# Side-chain swaps in a minibinder against a haloacid dehalogenase

The target was (S)-2-haloacid dehalogenase 4A from Thermaceae, of a family of enzymes that remove halogens from small organic acids. The site was a mostly helical surface, with hydrophobic side chains set among charged ones and an arginine-bearing loop alongside.

Target sequence: MKRAVLFDVGDTLILGHPKFWLWPLLHERGIAGKADTSRLMEAVMAAYRVYNERHMQATTVETALPVWADFHLTLLSGIGLGEHAEEIVGFLRDNWQNPKVWPLTPGAKEVLGELKGRGYKLGVVSNWDALLPGVLEATGLAPYFDFVAASALVGAAKPDPRIFRVVLEGLGVEPHQALHVGDSPDDLGGAAAAGVEAVLFDPYRRNPEALHELWGVLERLEA

Starting minibinder, 87 residues: MSNYEVLRELVRKMPPDERRRFDELADELAEVEARGDSPENQARISDIKWEIVDLLLPNYIQYNREHGGVVQFGNLFDLVDRYRRER

Computed backbone of the complex, before any changes:
């Protein structure tokens, strides 16, 4: 019987696709039309590379904000918006505690509230820098969670099973008593290595084998 | 795989409703580009290109993870137009 549910954050509880947070800002500023969209996909990959290489060392707010600044600078420069980068990057850095910067997946608060009302312990397992607790506070997600593991604060990142073991210990549950919900192979691999059952979530509805709505987690628990 | 073959694979993996949207956007892009260089046409071209990339991006990320590299398309929208003409 499941007693706990573990959640990834990126593209599980918080949508990371640029159309939800970056595109509206660029449009608002009248500069979206100046972007070289033919390079956008490569620019996103380059920005993720910067983040992935540095996020584990970003163990404080002071060290994490420059990593996000470099992420956005890399992305904006890669699509020809370098002359606008200082303004946009500065705005996002100065407003990192604004919930509009971190758009929630539809149904996130409602499903977490329902799970908590049913007596499940709730944990976060996320490859994220030290901003994560503040992001969860800013978005109103923090009150739902009994334990939060950000990889930079734990010292282990998915698919390393250690990040799962930290959360399980913090929740006081055994691996077979937890269900992990995440969007990537790292979630499945890390959970499996820790003896935790995982279900794949895909808010963009691309993977037919994944859940596409968070309410499906409740149905999965009842099976 | 050539860059064109990669693009075809990314489109093939889209859910049917999004693949239809991709096809519609590719068709509209060609139509609006043919109308000439007005501010209204430029704005619509920009919106279309952003949405095309948004549709491709999740599969592009997954493809690169699976193949251990980063595909560099170069002339992405030339490849999109080729896809439109050949489908």
């Amino acid at each position: 019987m499941k007693r706990a549910v573990l959640f990834d954050v990126g593209d599980t509880l918080i949508l990371g696709h640029p159309k939800f947070w970056l595109w509206p800002l660029l449009h608002e500023r009248g500069i979206a039309g100046k972007a070289d969209t033919s390079r956008l996909m490569e620019a996103v990959m380059a920005a993720y590379r910067v983040y992935n290489e540095r996020h584990m060392q970003a163990t404080t707010v002071e060290t994490a904000l420059p990593v996000w600044a470099d992420f956005h600078l890399t992305l904006l420069s890669g699509i020809g918006l370098g002359e606008h980068a200082e303004e946009i990057v500065g705005f996002l850095r100065d407003n990192w505690q604004n919930p509009k910067v971190w758009p929630l997946t539809p149904g996130a608060k409602e499903v977490l509230g329902e799970l908590k009302g049913r007596g499940y312990k709730l944990g976060v397992v996320s490859n994220w820098d030290a901003l994560l607790p503040g992001v969860l506070e800013a978005t109103g997600l923090a009150p739902y969670f009994d334990f939060v593991a950000a990889s930079a604060l734990v010292g282990a990142a998915k698919p390393d099973p250690r990040i799962f073991r930290v959360v399980l210990e913090g929740l006081g549950v055994e691996p077979h008593q937890a269900l992990h919900v995440g969007d990537s192979p790292d979630d499945l691999g890390g959970a499996a290595a820790a003896g935790v059952e995982a279900v794949l979530f895909d808010p963009y509805r691309r993977n037919p084998e994944a859940l596409h709505e968070l309410w499906g987690v409740l149905e999965r628990l009842e099976a | 795989m050539s860059n064109y073959e990669v693009l075809r694979e990314l489109v093939r993996k889209m859910p049917p409703d999004e693949r239809r949207r991709f096809d519609e956007l590719a068709d509209e892009l060609a139509e609006v580009e043919a109308r000439g260089d007005s501010p209204e046409n430029q704005a619509r071209i920009s919106d279309i290109k952003w949405e095309i990339v948004d549709l491709l991006l999740p599969n592009y990320i997954q493809y690169n993870r699976e193949h251990g590299g980063v595909v560099q398309f170069g002339n992405l929208f030339d490849l999109v137009d080729r896809y439109r003409r050949e489908r």

All structures and binding effects here were computed from modelled interfaces, and none was measured. Each variant was made from, and compared with, the best design so far, called the reference.

## P15Q, L56I and N64L

With P15Q, L56I and N64L, predicted affinity was much lower. Binder positions 56 and 64 still touched target M41 and M45, respectively, while position 15 traded contact with target R206 for a hydrogen bond to the R205 backbone. Losing proline's rigidity or putting a beta-branched isoleucine in a helix may have hurt, but no swap was isolated.

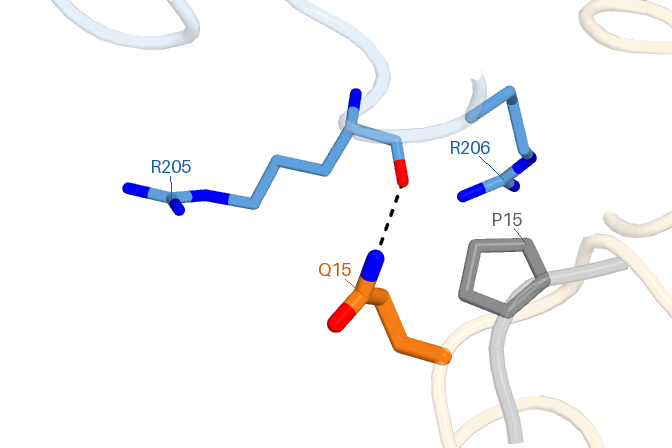
P15Q near target R205 and R206, with the old side chain gray, the new one orange and target residues blue. Throughout, dashed lines are the polar contacts of just the one model drawn; some don't hold up in repeat predictions, and the text doesn't count them.

## Y60F

Y60F left predicted affinity about the same. Either ring rested against target M41 and M45, suggesting that the tyrosine hydroxyl added little.

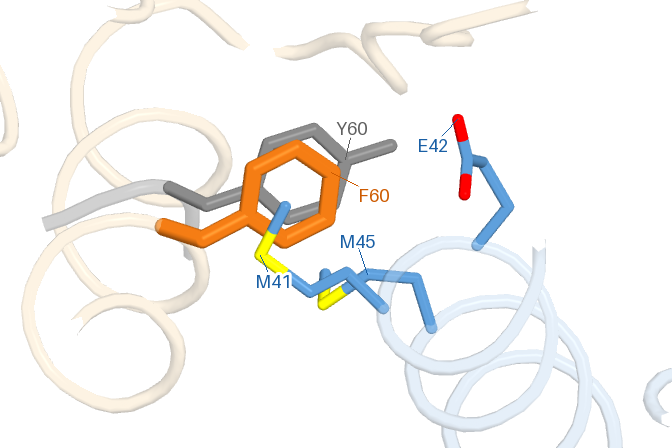
Y60F beside target M41, E42 and M45.

## D54W, L57N and Q72K

The variant carrying D54W, L57N and Q72K was less likely to bind, by the model. Where the binder's aspartate had met only target K19, tryptophan also reached H17, F20 and Y204, and the new lysine leaned on target E42. Binder N57, however, kept target H17 but lost M41 and V44. A polar amide facing those hydrophobic residues may have outweighed any gain.

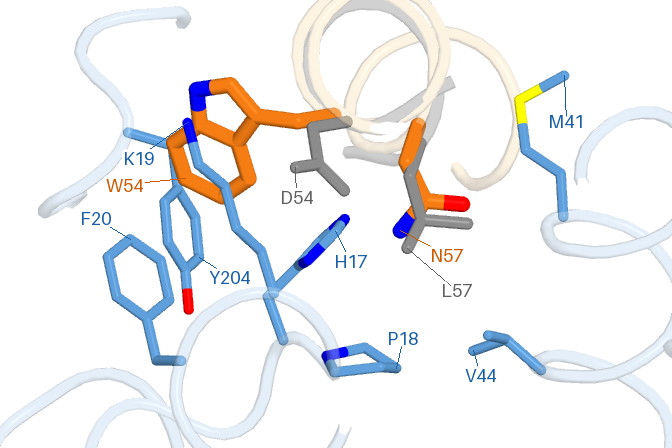
D54W and L57N among target H17, K19, F20, M41, V44 and Y204.

## E9R, S46R and V53A

Together, E9R, S46R and V53A gave higher predicted affinity, and this variant became the reference. Binder R46 hydrogen-bonded to the backbone of target G33, which serine had only grazed. Binder A53 kept target L40 but lost T37, and position 9 had no lasting contact before or after. Elsewhere, binder Y60, I61 and V70 picked up target E42, Y48 and R49, respectively. Arginine's reach or a closer fit allowed by alanine could explain the gain.

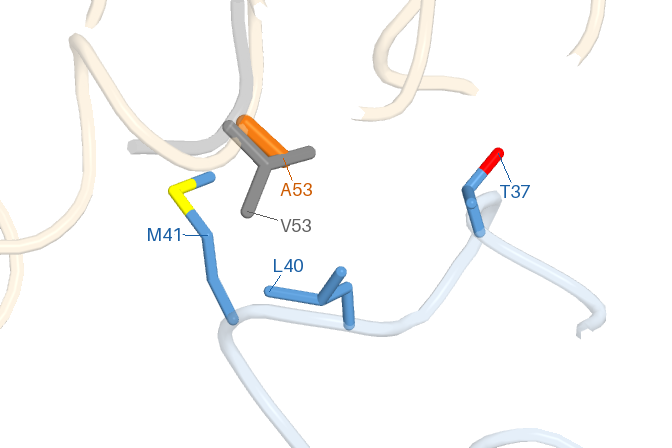
V53A near target T37, L40 and M41.

## M14Q, Y60F and Q72R

Predicted affinity fell sharply with M14Q, Y60F and Q72R. Binder position 14 stayed at the fringe of target R206, and F60 kept target M41 and M45 but lost E42. Binder R72 met E42 while approaching the like charge of target R49. Salt bridges from binder D17 and E18 to target R205 also disappeared, so poorer electrostatics may have contributed.

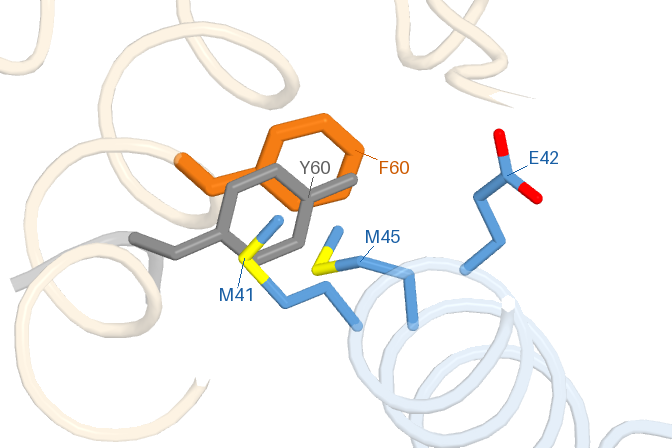
Y60F with target M41, E42 and M45.

## K13S, M14F and N59Y

Combining K13S, M14F and N59Y made little difference to predicted affinity. Binder positions 13 and 14 lost their faint contacts with the target's arginine loop, and Y59 lay against target R206 without asparagine's hydrogen bond. Binder E18 lost its salt bridge to R206, but a new hydrogen bond from the binder's P58 backbone to that arginine may have compensated.

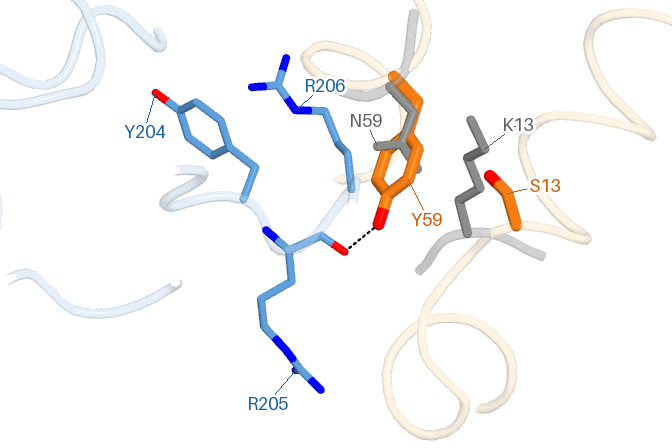
N59Y and K13S near target Y204, R205 and R206.

## P15Q, W50V and V70M

P15Q, W50V and V70M made the design far less likely to bind, by the model. Binder W50 had spread across target W23, L26, A32, A35, T37 and L40, whereas valine reached only W23 and T37. Binder M70 kept target M45 but lost R49, and Q15 again exchanged target R206 for a hydrogen bond to the R205 backbone. Uncovering the largely hydrophobic patch is a plausible cause, although P15Q had also appeared in an earlier large drop.

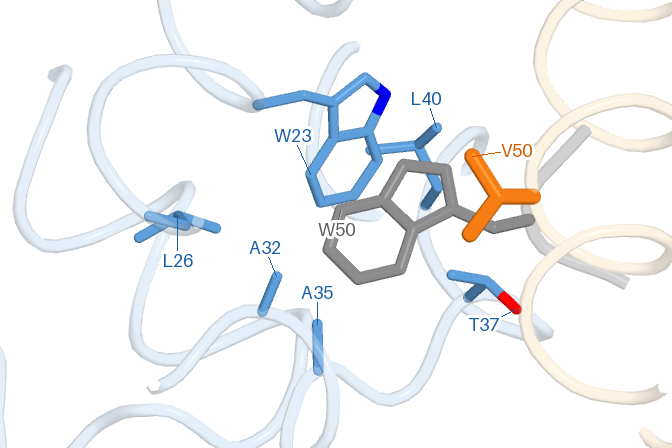
W50V among target W23, L26, A32, A35, T37 and L40.

## D54F

D54F raised predicted affinity and joined E9R, S46R and V53A in the reference. The binder's aspartate had touched target H17 and hydrogen-bonded to W23. Phenylalanine preserved a backbone hydrogen bond to H17 and nestled among target H17, P18, K19, W23 and L40. These rings and aliphatic segments probably suited an aromatic group better than a carboxylate, which is costly to remove from water. Binder W50 also regained a hydrogen bond to the backbone of target A32.

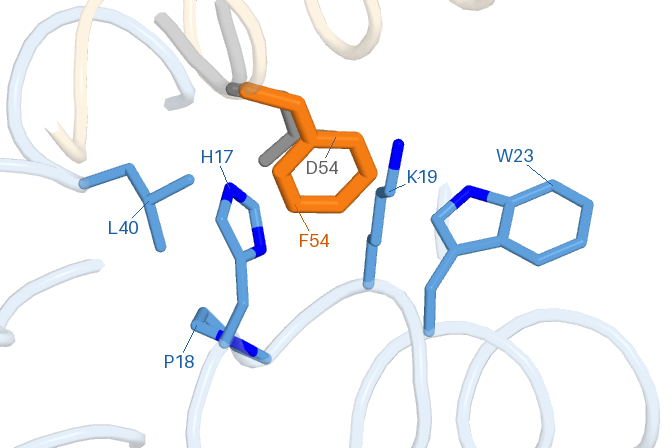
D54F among target H17, P18, K19, W23 and L40.

## G74N

Predicted affinity held steady with G74N. The binder's loop glycine had only brushed target S38 and E42, and asparagine found no consistent partner, so little seemed to be at stake.

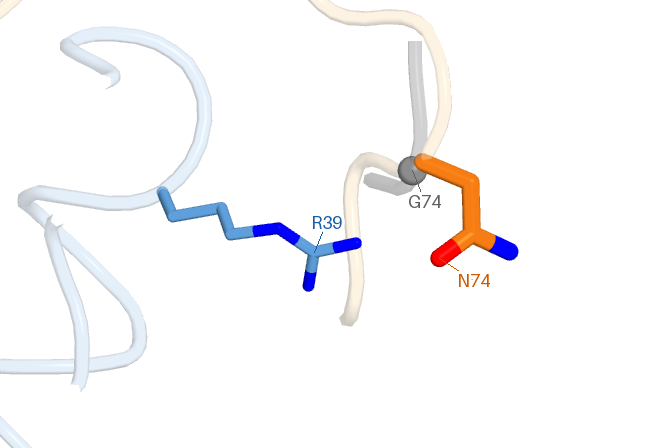
G74N near target R39.

## Y60R

After Y60R, predicted affinity was lower. The binder's tyrosine had covered target M41, E42 and M45, but arginine formed a salt bridge with target D183 in a shifted pose. Binder L56 lost target M41, and binder P58 lost target H17 and Y204. The new charge pair apparently could not repay the lost packing.

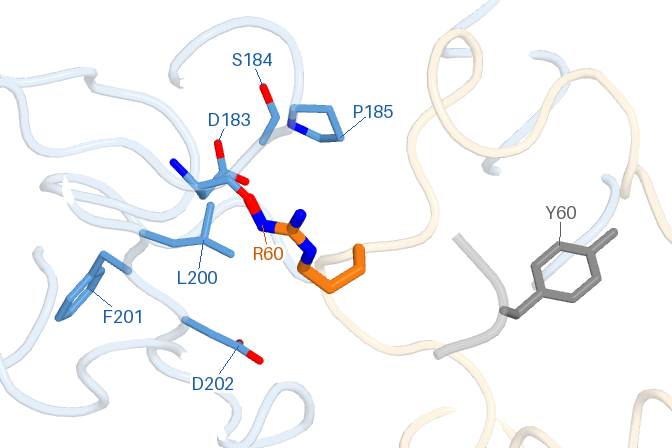
Y60R near target D183, S184 and P185, with the old binder laid onto the new pose.

## M14L, V70N and Q72R

By the model, a variant with M14L, V70N and Q72R was about as likely to bind as the reference. Binder L14 remained marginal to target R206, N70 drew back from target M45, and R72 touched target E42 as glutamine had. Binder N59 lost its hydrogen bond to R206. This suggests that Q72R need not be harmful, despite its presence in an earlier drop.

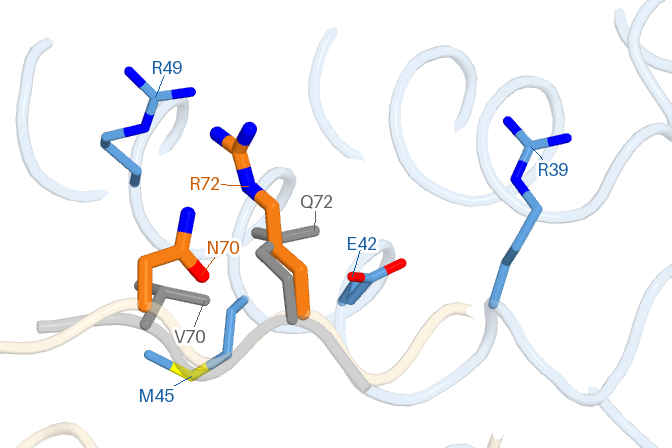
V70N and Q72R near target R39, E42, M45 and R49.

## N59Q

N59Q brought no clear change in predicted affinity. Both amides touched and hydrogen-bonded to target R206, whose flexible side chain could presumably accommodate the extra length.

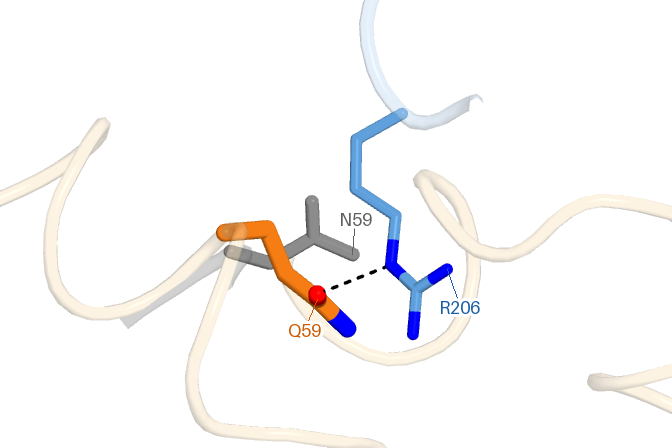
N59Q beside target R206.

## Q72D

With Q72D, predicted affinity stayed level. The binder's glutamine had rested on target E42, and aspartate put a like charge near it. Solvent around this loop may have softened the repulsion.

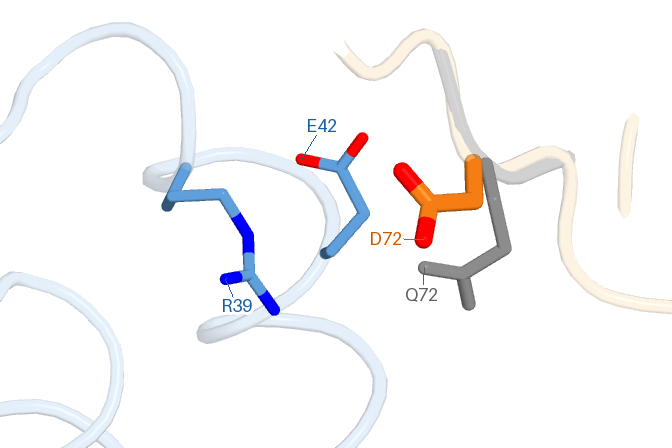
Q72D near target R39 and E42.

## L57N

On its own, L57N gave much lower predicted affinity. The binder's leucine had contacted target H17, P18, M41 and V44, but asparagine retained only H17, and binder V70 lost target M45. Because leucine and asparagine are similar in size, the result points to a need for hydrophobic character here. It also supports suspecting L57N in the earlier variant with D54W.

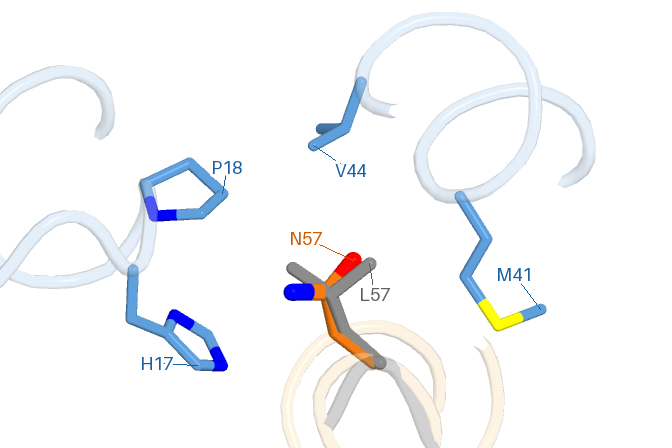
L57N among target H17, P18, M41 and V44.

## V70I

V70I left the design about equally likely to bind, by the model. Both side chains touched target M45, and the added carbon found no new partner.

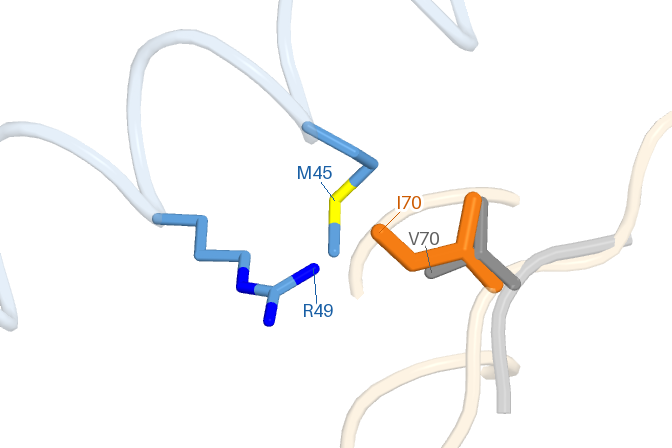
V70I near target M45 and R49.

## P15E, D17V and K49H

The swaps P15E, D17V and K49H lowered predicted affinity. Binder E15 kept target R205 but lost R206, while H49, like lysine, only skimmed target T37. D17V removed a salt bridge to target R205, and the one from binder E18 vanished too. Lost charge pairing is a likely explanation, though replacing the proline may also have mattered.

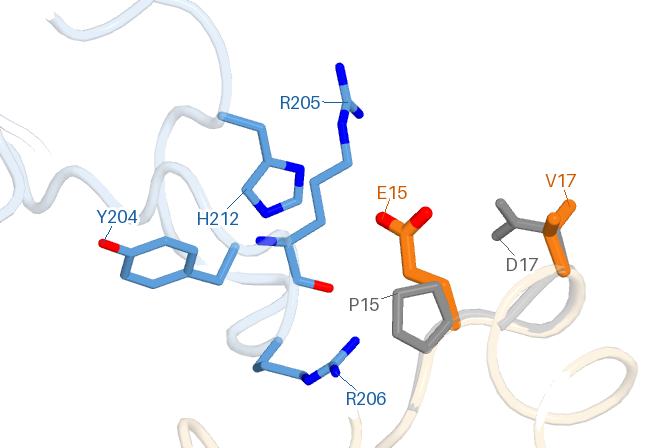
P15E and D17V near target Y204, R205, R206 and H212.

## V71R

Predicted affinity was essentially unchanged by V71R. Like valine, the binder's arginine made only glancing contact with target E42, and the opposite charges formed no salt bridge.

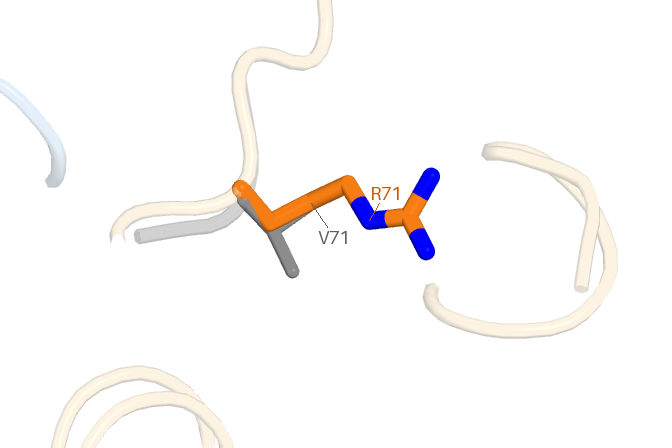
V71R, with no target residue close enough to be drawn.

## The design with E9R, S46R, V53A and D54F

The best design overall carried E9R, S46R, V53A and D54F, and its predicted affinity was much higher than that of the start. Its interface was modelled with confidence.

Final sequence: MSNYEVLRRLVRKMPPDERRRFDELADELAEVEARGDSPENQARIRDIKWEIAFLLLPNYIQYNREHGGVVQFGNLFDLVDRYRRER

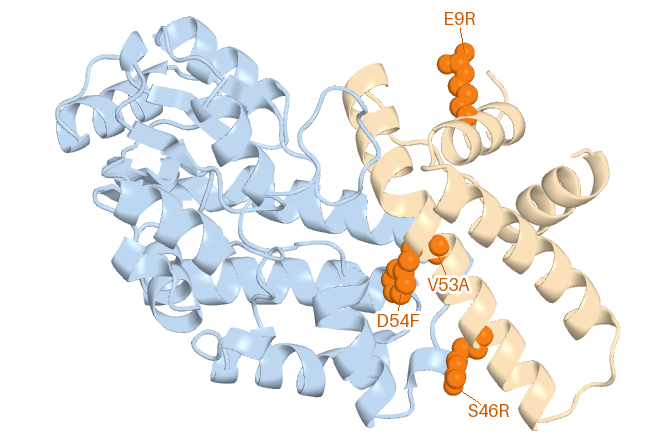
The final complex, with the target pale blue, the binder pale orange and side chains that differ from the start as orange spheres.

## What this target wants from a binder

The predictions favored a hydrophobic face on the binder's third helix. Single swaps gave the clearest evidence: phenylalanine at 54 against target H17, P18, K19, W23 and L40; leucine at 57 against target M41 and V44; and an aromatic ring at 60 over target M41 and M45. Tryptophan at 50, arginine at 46 and a small alanine at 53 also appeared favorable, but were only changed alongside other residues.

Near target R205 and R206, the predictions favored keeping the binder's acidic D17 and E18, along with P15. Every variant that replaced this proline fared worse, though always with other swaps present. Binder position 59 and loop positions 70, 71, 72 and 74 each tolerated change without a predicted gain.

The choices to avoid, by the model, were polar or charged side chains like those tried at binder positions 54, 57 and 60, and probably a small side chain at 50 or the loss of salt bridges to target R205.